Fitting a minibinder to a CheW-like domain

A binder for this site on a bacterial CheW-like domain-containing protein faces a mixed chemical problem. Nonpolar side chains from strands and helices lie beside loops rich in glycine and proline, whose backbone groups are polar. Covering the first kind of surface is favorable, while covering the second can cost hydrogen bonds to water.

The target sequence is: MAVHEPEARQSYLVFACGSSWYAVPADSAAEVVTFPELTRVPGAPAHLLGVFAHRGEVIPVVDMGLLVGGASQSSRRAVLVRLPRGTLALTATTVAGVSPVTGALEPLGSAGVQVHLRGPAKSGPRDVAVIDPEGLFDHLSQGA

The starting minibinder, 64 residues long, is: QLSREEQLELMEKYFKELFELFKDEFRESYKEEDDDDDDDDDDEEIEEHLKLQILRIYHLFGFP

Structure prediction before any mutation:
């Protein structure tokens, strides 16, 4: 029998921003934080809300709603995504926790806005878009 | 588009602003040892570390 979708055994941290749900590989989700008032970064794109100091690091906060081409969502909470080349925070309105995700992890977006999201995918009954952390960092560095 | 030199100038101005905002927090985070750190070489090291972190952020977001 074909095993076209070998179930990912990797766990994901599942969170919402507004009414949309996302999943990021748990290996890359370093922690969930409540961030303070942010300091703006001169010259930054709109989705880079600012920076804050956290445990000896300066953490950039990215508005998840604006990043995906939607509306900004007011939130003081974020999921930290950590890779060797840096750490950033993605705003989250609700965090559901760690769970498996199933589905086709194909690029969801057309050019320019959502190339770092994959799916269609589900966490239980919930439709989620899966964040590819390396793709996200690449997308950001291309001035998107 | 901003030239490379203009971007560096904006970053340097920004570094100074951030250092003033974050210096006490970074001094506490970096120097939990019981040193009597006034505004000596420790401030210079903290400022340089902050600059490196901001430069990494600019690189991450596609700024030269």
């Amino acid at each position: 029998m074909a095993v076209h979708e070998p179930e990912a055994r990797q766990s994901y941290l599942v969170f919402a921003c507004g009414s949309s749900w996302y999943a990021v590989p748990a290996d890359s989700a370093a922690e969930v934080v409540t961030f303070p008032e942010l300091t703006r970064v001169p010259g930054a794109p709109a989705h880079l809300l600012g920076v804050f100091a956290h445990r000896g690091e300066v953490i950039p906060v990215v508005d998840m709603g604006l990043l995906v081409g939607g509306a900004s969502q007011s939130s003081r909470r974020a999921v930290l995504v950590r890779l060797p080349r840096g750490t950033l925070a993605l705003t989250a309105t609700t965090v559901a926790g760690v769970s498996p995700v199933t589905g086709a992890l194909e690029p969801l977006g057309s050019a320019g806005v959502q190339v770092h999201l994959r799916g269609p995918a589900k966490s239980g009954p919930r439709d989620v878009a899966v964040i590819d952390p390396e793709g996200l960092f690449d997308h950001l560095s291309q001035g998107a | 588009q901003l030239s490379r030199e203009e971007q560096l100038e904006l970053m340097e101005k920004y570094f100074k602003e951030l250092f003033e905002l974050f210096k006490d927090e970074f001094r506490e985070s970096y120097k939990e040892e019981d040193d009597d750190d006034d505004d000596d070489d420790d401030d210079e090291e903290i400022e340089e570390h902050l600059k490196l972190q901001i430069l990494r952020i600019y690189h991450l977001f596609g700024f030269p």

All structures and effects here are computed predictions, unconfirmed by experiment.

The binder meets the site with two helices. On the first, Y14, L18, F22, F26 and S29 run from the target's T39–P42 loop to its V51–V58 hairpin. On the second, Q53, I54 and I57 gather around target V58, Y58 hydrogen-bonds to the backbone of target P42, and L60 and F61 reach target F137 and L140, respectively. Each candidate makes one or more swaps in the working design, the best binder so far.

The first candidate, F63M, is predicted to bind more tightly. In the binder's tail, the phenylalanine lies against target G43, A44 and P45, and methionine keeps G43 and A44. The contacts alone do not explain the gain, though a flexible chain may suit this loop better than a rigid ring. M63 enters the working design.

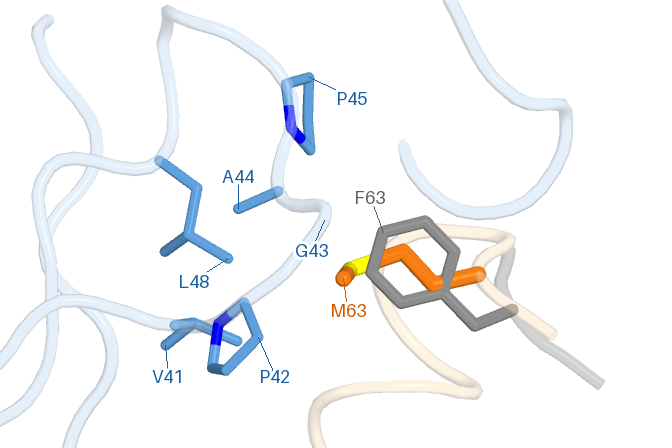
F63M beside target G43, A44 and P45, with the old side chain gray, the new one orange and target residues blue. Dashes in these pictures mark polar contacts in a single prediction; the description keeps to bonds found in a majority of the models.

With F22K and Q53Y together, predicted affinity decreases sharply, and no reliable bound arrangement emerges. Before the swaps, binder F22 covers target V51, F52, A53 and V58, while binder Q53 hydrogen-bonds to the hairpin backbone. Placing a charge on a nonpolar patch is a plausible cost, as is losing those bonds, but the two cannot be separated here. Both swaps are dropped.

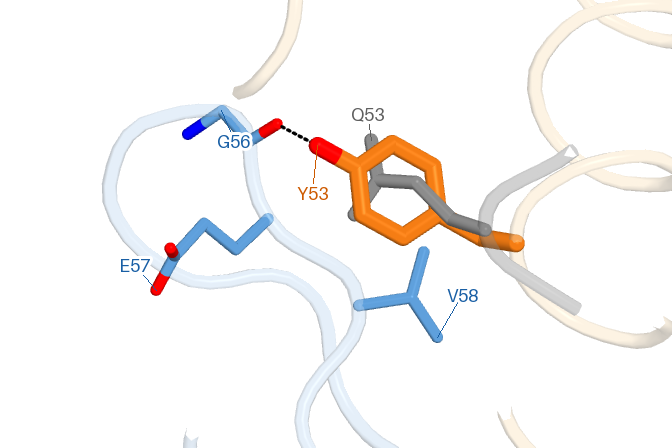
Q53Y with target G56, E57 and V58.

The pair F22I and R56K ranks better. The smaller isoleucine stays nonpolar but touches target T39 instead of the hairpin, and lysine gives up the arginine's bonds to the backbone of target P84 and R85. The first helix also resettles: binder Y14 leaves target R40 and gains G43, L18 trades target T39 for V41, and L21 picks up T39. The new seating may be the benefit, though neither swap can claim it alone. Both are kept.

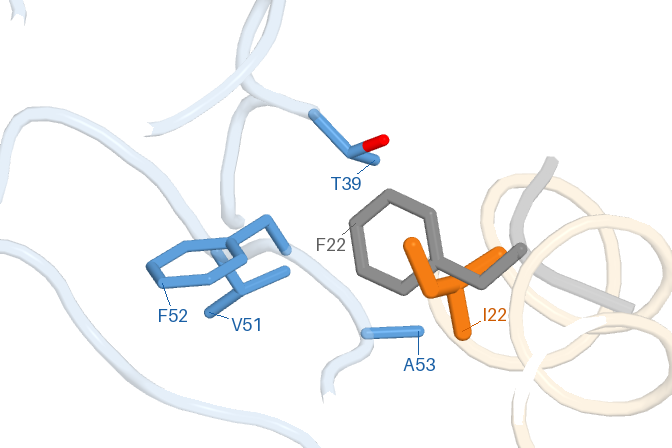
F22I near target T39, V51, F52 and A53, with the old binder laid onto the new pose.

Combining Y14W, L21I and F26Y on the first helix is expected to hurt. Each new side chain keeps its predecessor's partners, and the tyrosine adds a hydrogen bond to the backbone of target G56. Binder I22 shifts from target T39 to F52 and V58. Nothing in these contacts clearly accounts for the loss, and the working design stands.

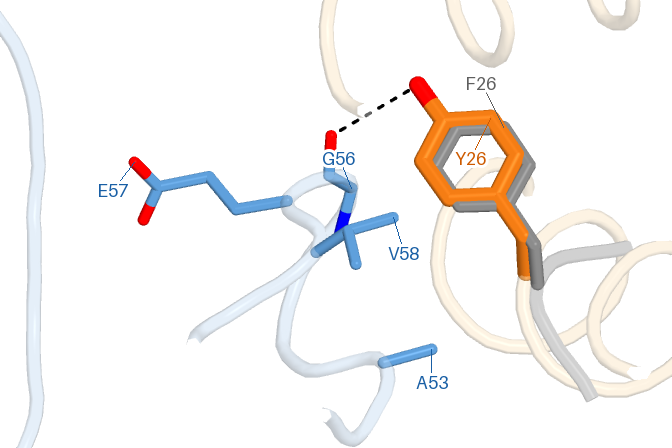
F26Y with target A53, G56, E57 and V58.

A candidate carrying E17Q, L50I and F61L is predicted to bind more weakly. Binder positions 17 and 50 have only marginal contact to begin with. F61, however, spans target L48, P60, V62 and L140, and leucine retains only L48. An underfilled hydrophobic pocket is the likeliest cause, although that swap is not isolated. None is retained.

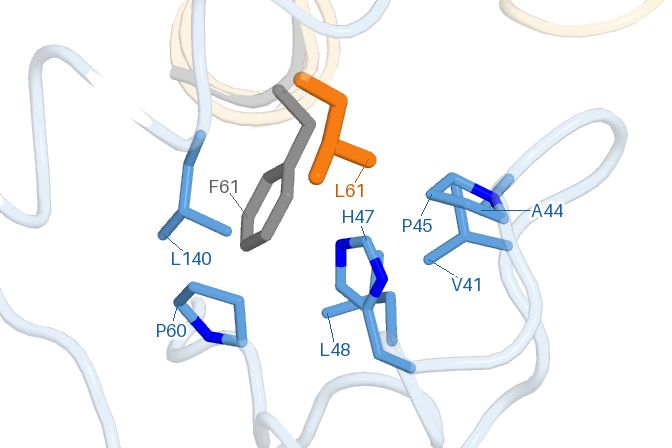
F61L among target H47, L48, P60 and L140.

F26Y alone leaves predicted affinity about the same and is not adopted. The ring keeps its hairpin contacts, and the added bond to target G56 perhaps only repays the cost of taking a hydroxyl out of water. The earlier loss in its company therefore points toward Y14W, L21I or the combination.

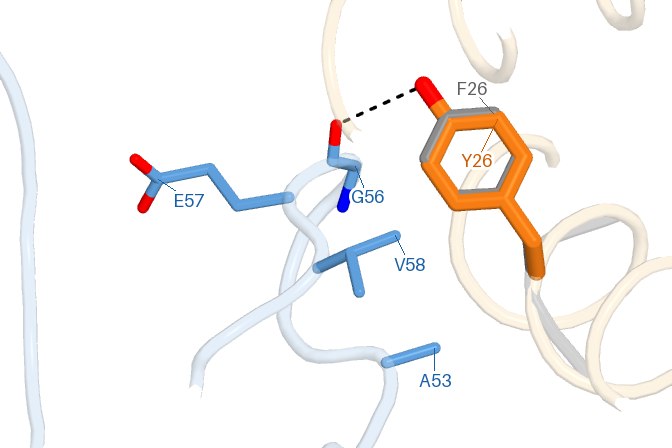
F26Y beside target A53 and G56 through V58.

With F15Q, E33K and Q53Y, predicted affinity increases. Binder position 15 has no lasting target contact in either form. K33 adds target G56 to the existing contact with R55, and Y53 lies on target E57 and V58 without the glutamine's backbone bond. Binder I22 also gains target V51 and F52, so broader hairpin coverage may contribute. All three swaps join the working design, with credit unassigned. Since tyrosine is acceptable here, F22K becomes the stronger suspect in the earlier pairing.

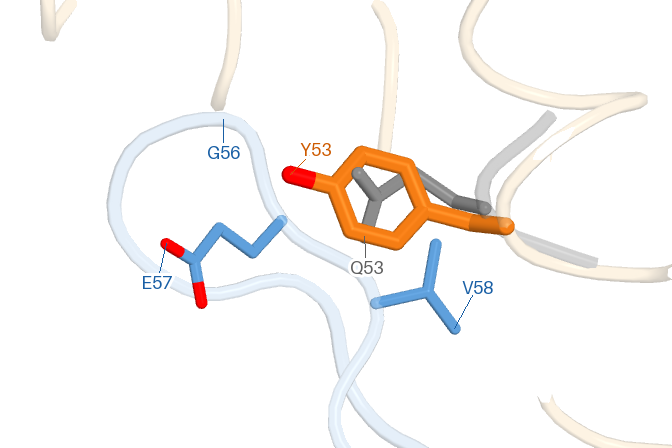
Q53Y against target G56, E57 and V58.

L21E, D42V and H49V together rank about level with the working design, which stays. Glutamate only grazes target T39 and R40, where leucine rested on T39, and positions 42 and 49 remain out of steady contact. The leucine's contact appears dispensable.

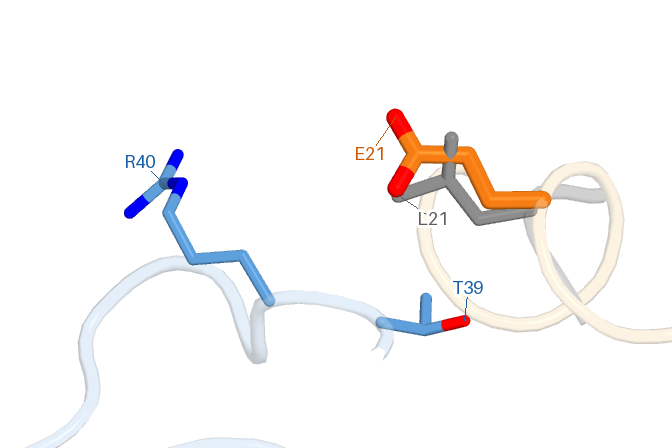
L21E near target T39 and R40.

The set K33E, D38P and D40E is expected to make little difference and is set aside. The swaps at 38 and 40 lie in the binder's connecting loop, off the interface. Glutamate at 33 loses target G56 and just brushes R55, so offering that arginine an opposite charge brings no evident reward.

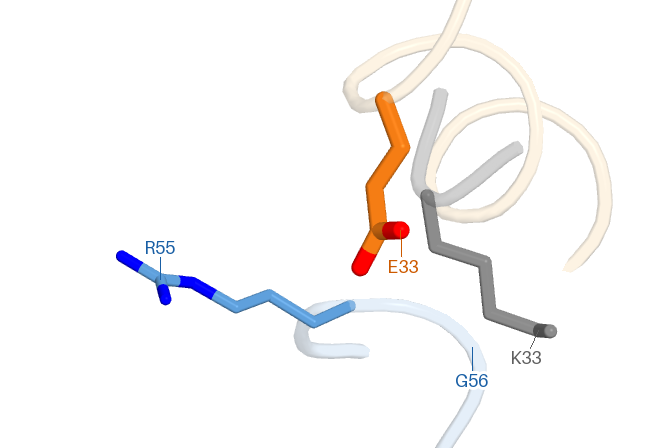
K33E beside target R55 and G56.

Regrouping L21E, K33E and H49V gives essentially unchanged predicted binding. Binder E33 now rests against target R55, E21 scarcely reaches target T39, and V49 finds no partner. The working design is unaltered, and the lysine at 33 looks unlikely to explain the earlier gain by itself.

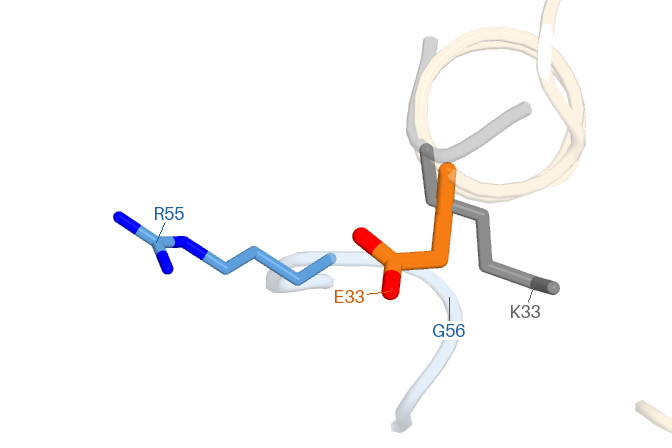
K33E with target R55 and G56.

Swapping in E25R and H59K neither raises nor lowers the ranking appreciably. Binder E25 contacts target A53 and bonds to its backbone, whereas arginine bonds to target T39, plausibly an even trade. Either residue at 59 only skims target S141. Neither swap is kept.

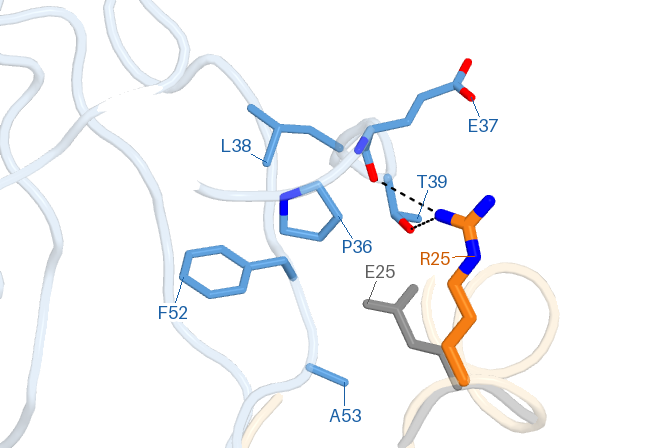
E25R with target T39, F52 and A53 among its neighbors.

For E32K and E47D, predicted affinity holds steady. Neither helical position engages the target before or after, which probably explains why even a charge reversal passes unnoticed. The pair is left out.

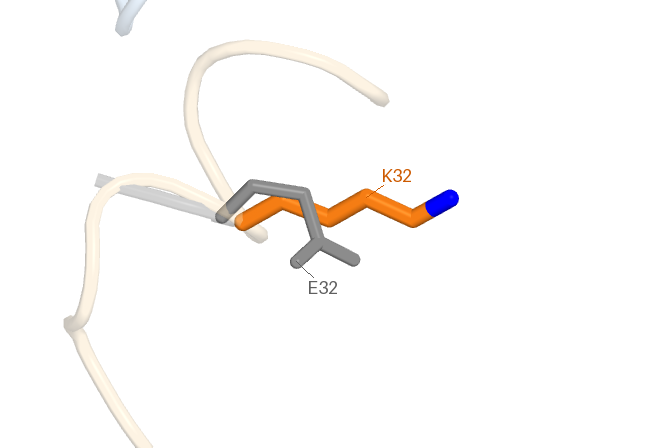
E32K, with no target residue near enough to draw.

D42V by itself ranks about the same and is not carried forward. Valine in this binder loop finds no target surface to cover, just as aspartate has no steady partner there.

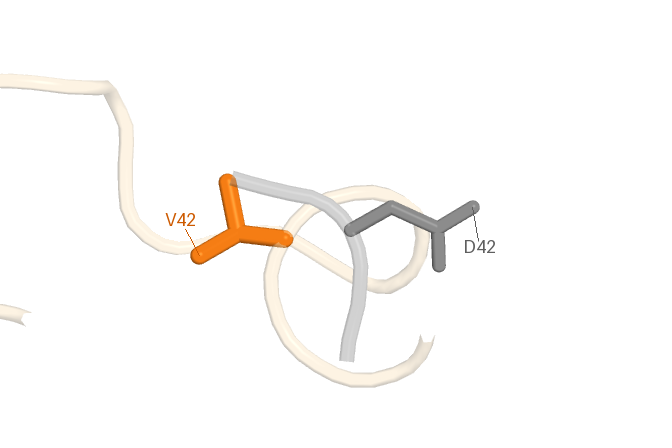
D42V, with no target residue within drawing range.

The candidate with L21H and S29N is predicted to bind about as tightly as the working design, which remains in place. Asparagine preserves the serine's bonds to the backbone of target R55 and G56 and adds contact with H54, while histidine largely withdraws from target T39. Either small polar residue seems able to serve the hairpin turn from position 29.

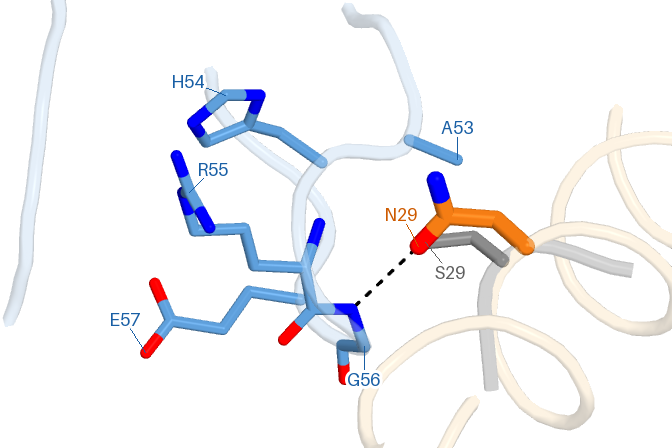
S29N along target A53 through E57.

L21E with Y53L is expected to be neutral. Glutamate again loosens contact with target T39, and leucine covers target E57 and V58 as tyrosine does. This suggests that binder position 53 can do its job without an aromatic ring. The working design keeps L21 and Y53.

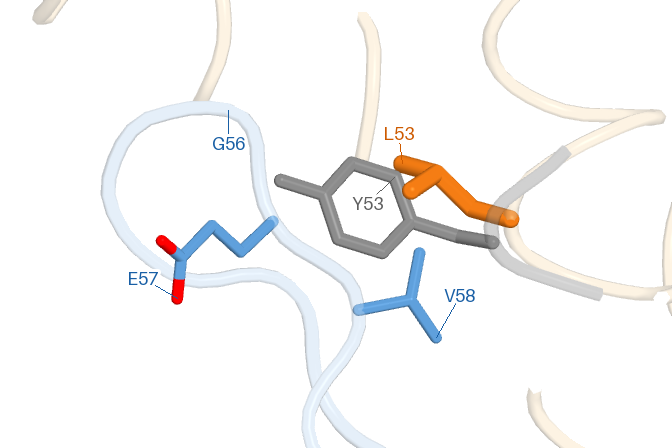
Y53L beside target G56, E57 and V58.

Introducing L18Q and L60F produces a candidate that ranks far worse. Binder L18 sits on the nonpolar target residues V41 and P42; glutamine keeps P42 but exchanges V41 for T39 and R40. At binder position 60, phenylalanine spreads from target F137 onto L88, L140 and S141, yet the main-chain hydrogen bond with S141 disappears. A polar group in a greasy spot, a ring that displaces the helix end, or both could be responsible. Touching more residues does not ensure a better fit, and both swaps are discarded.

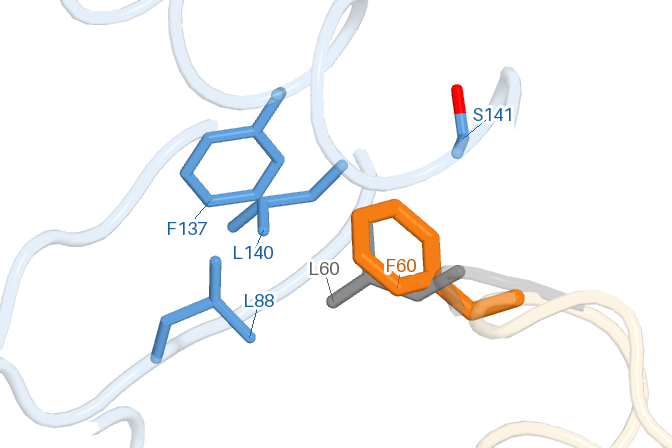
L60F among target L88, F137, L140 and S141.

H59K alone has no appreciable effect on predicted affinity and is passed over. Lysine, like histidine, sits at the rim with only a glancing approach to target S141.

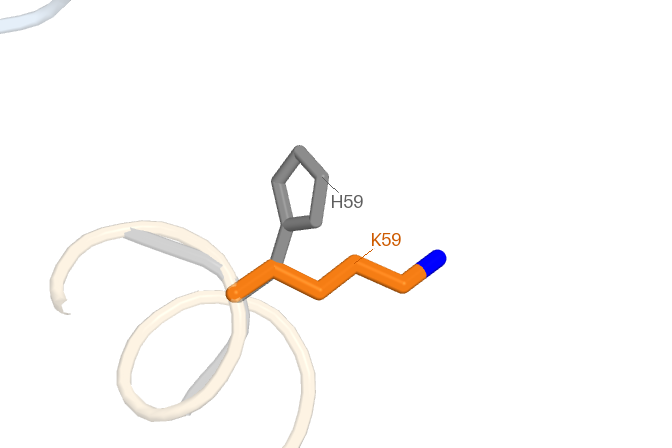
H59K, with no target residue close enough to appear.

With Y14H, F26E and Y53W, the design is predicted to bind far more weakly and has no dependable placement on the target. In the working design, Y14 covers target P42 and G43, while F26 and Y53 share target E57 and V58. Replacing the ring at 26 with a carboxylate could both remove packing and repel E57, though the smaller histidine or bulkier tryptophan may also contribute. The swaps are rejected.

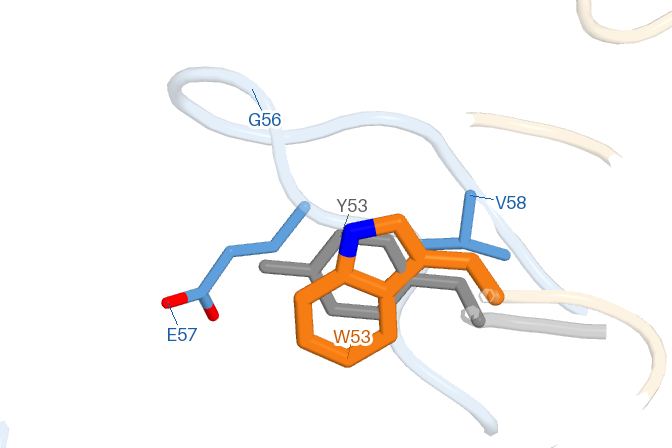
Y53W with target G56, E57 and V58.

The best design overall thus carries F15Q, F22I, E33K, Q53Y, R56K and F63M. It ranks far better than the start, and its interface is predicted with confidence.

Its sequence is: QLSREEQLELMEKYQKELFELIKDEFRESYKEKDDDDDDDDDDEEIEEHLKLYILKIYHLFGMP

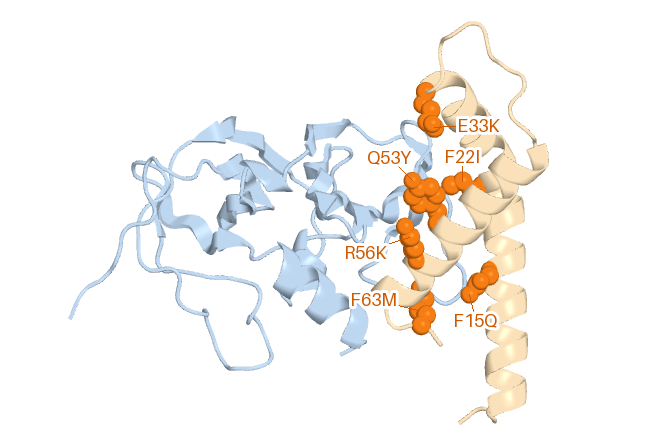
The final complex, with the target pale blue, the binder pale orange and side chains that differ from the start as orange spheres.

The predictions favor a continuous nonpolar face on the binder. Y14, L18, Y58 and a flexible M63 line the target's V41–P45 loop. I22, an aromatic residue at 26, tyrosine or leucine at 53, and I57 cover the hairpin. F61 fills the pocket around target L48 and L140, with L60 beside target F137. Hydrogen bonds go to the target's backbone, notably from a small polar residue at binder position 29, from Y58 and from the main chain at 60.

Binder positions 21, 25, 33 and 59, and those tested in the connecting loop, tolerate change with little predicted reward. The predictions disfavor candidates that put charge at 22 or 26, a polar residue at 18, extra bulk at 60, a smaller side chain at 61 or a different ring at 14, although each of these cautions rests on swaps made in combination.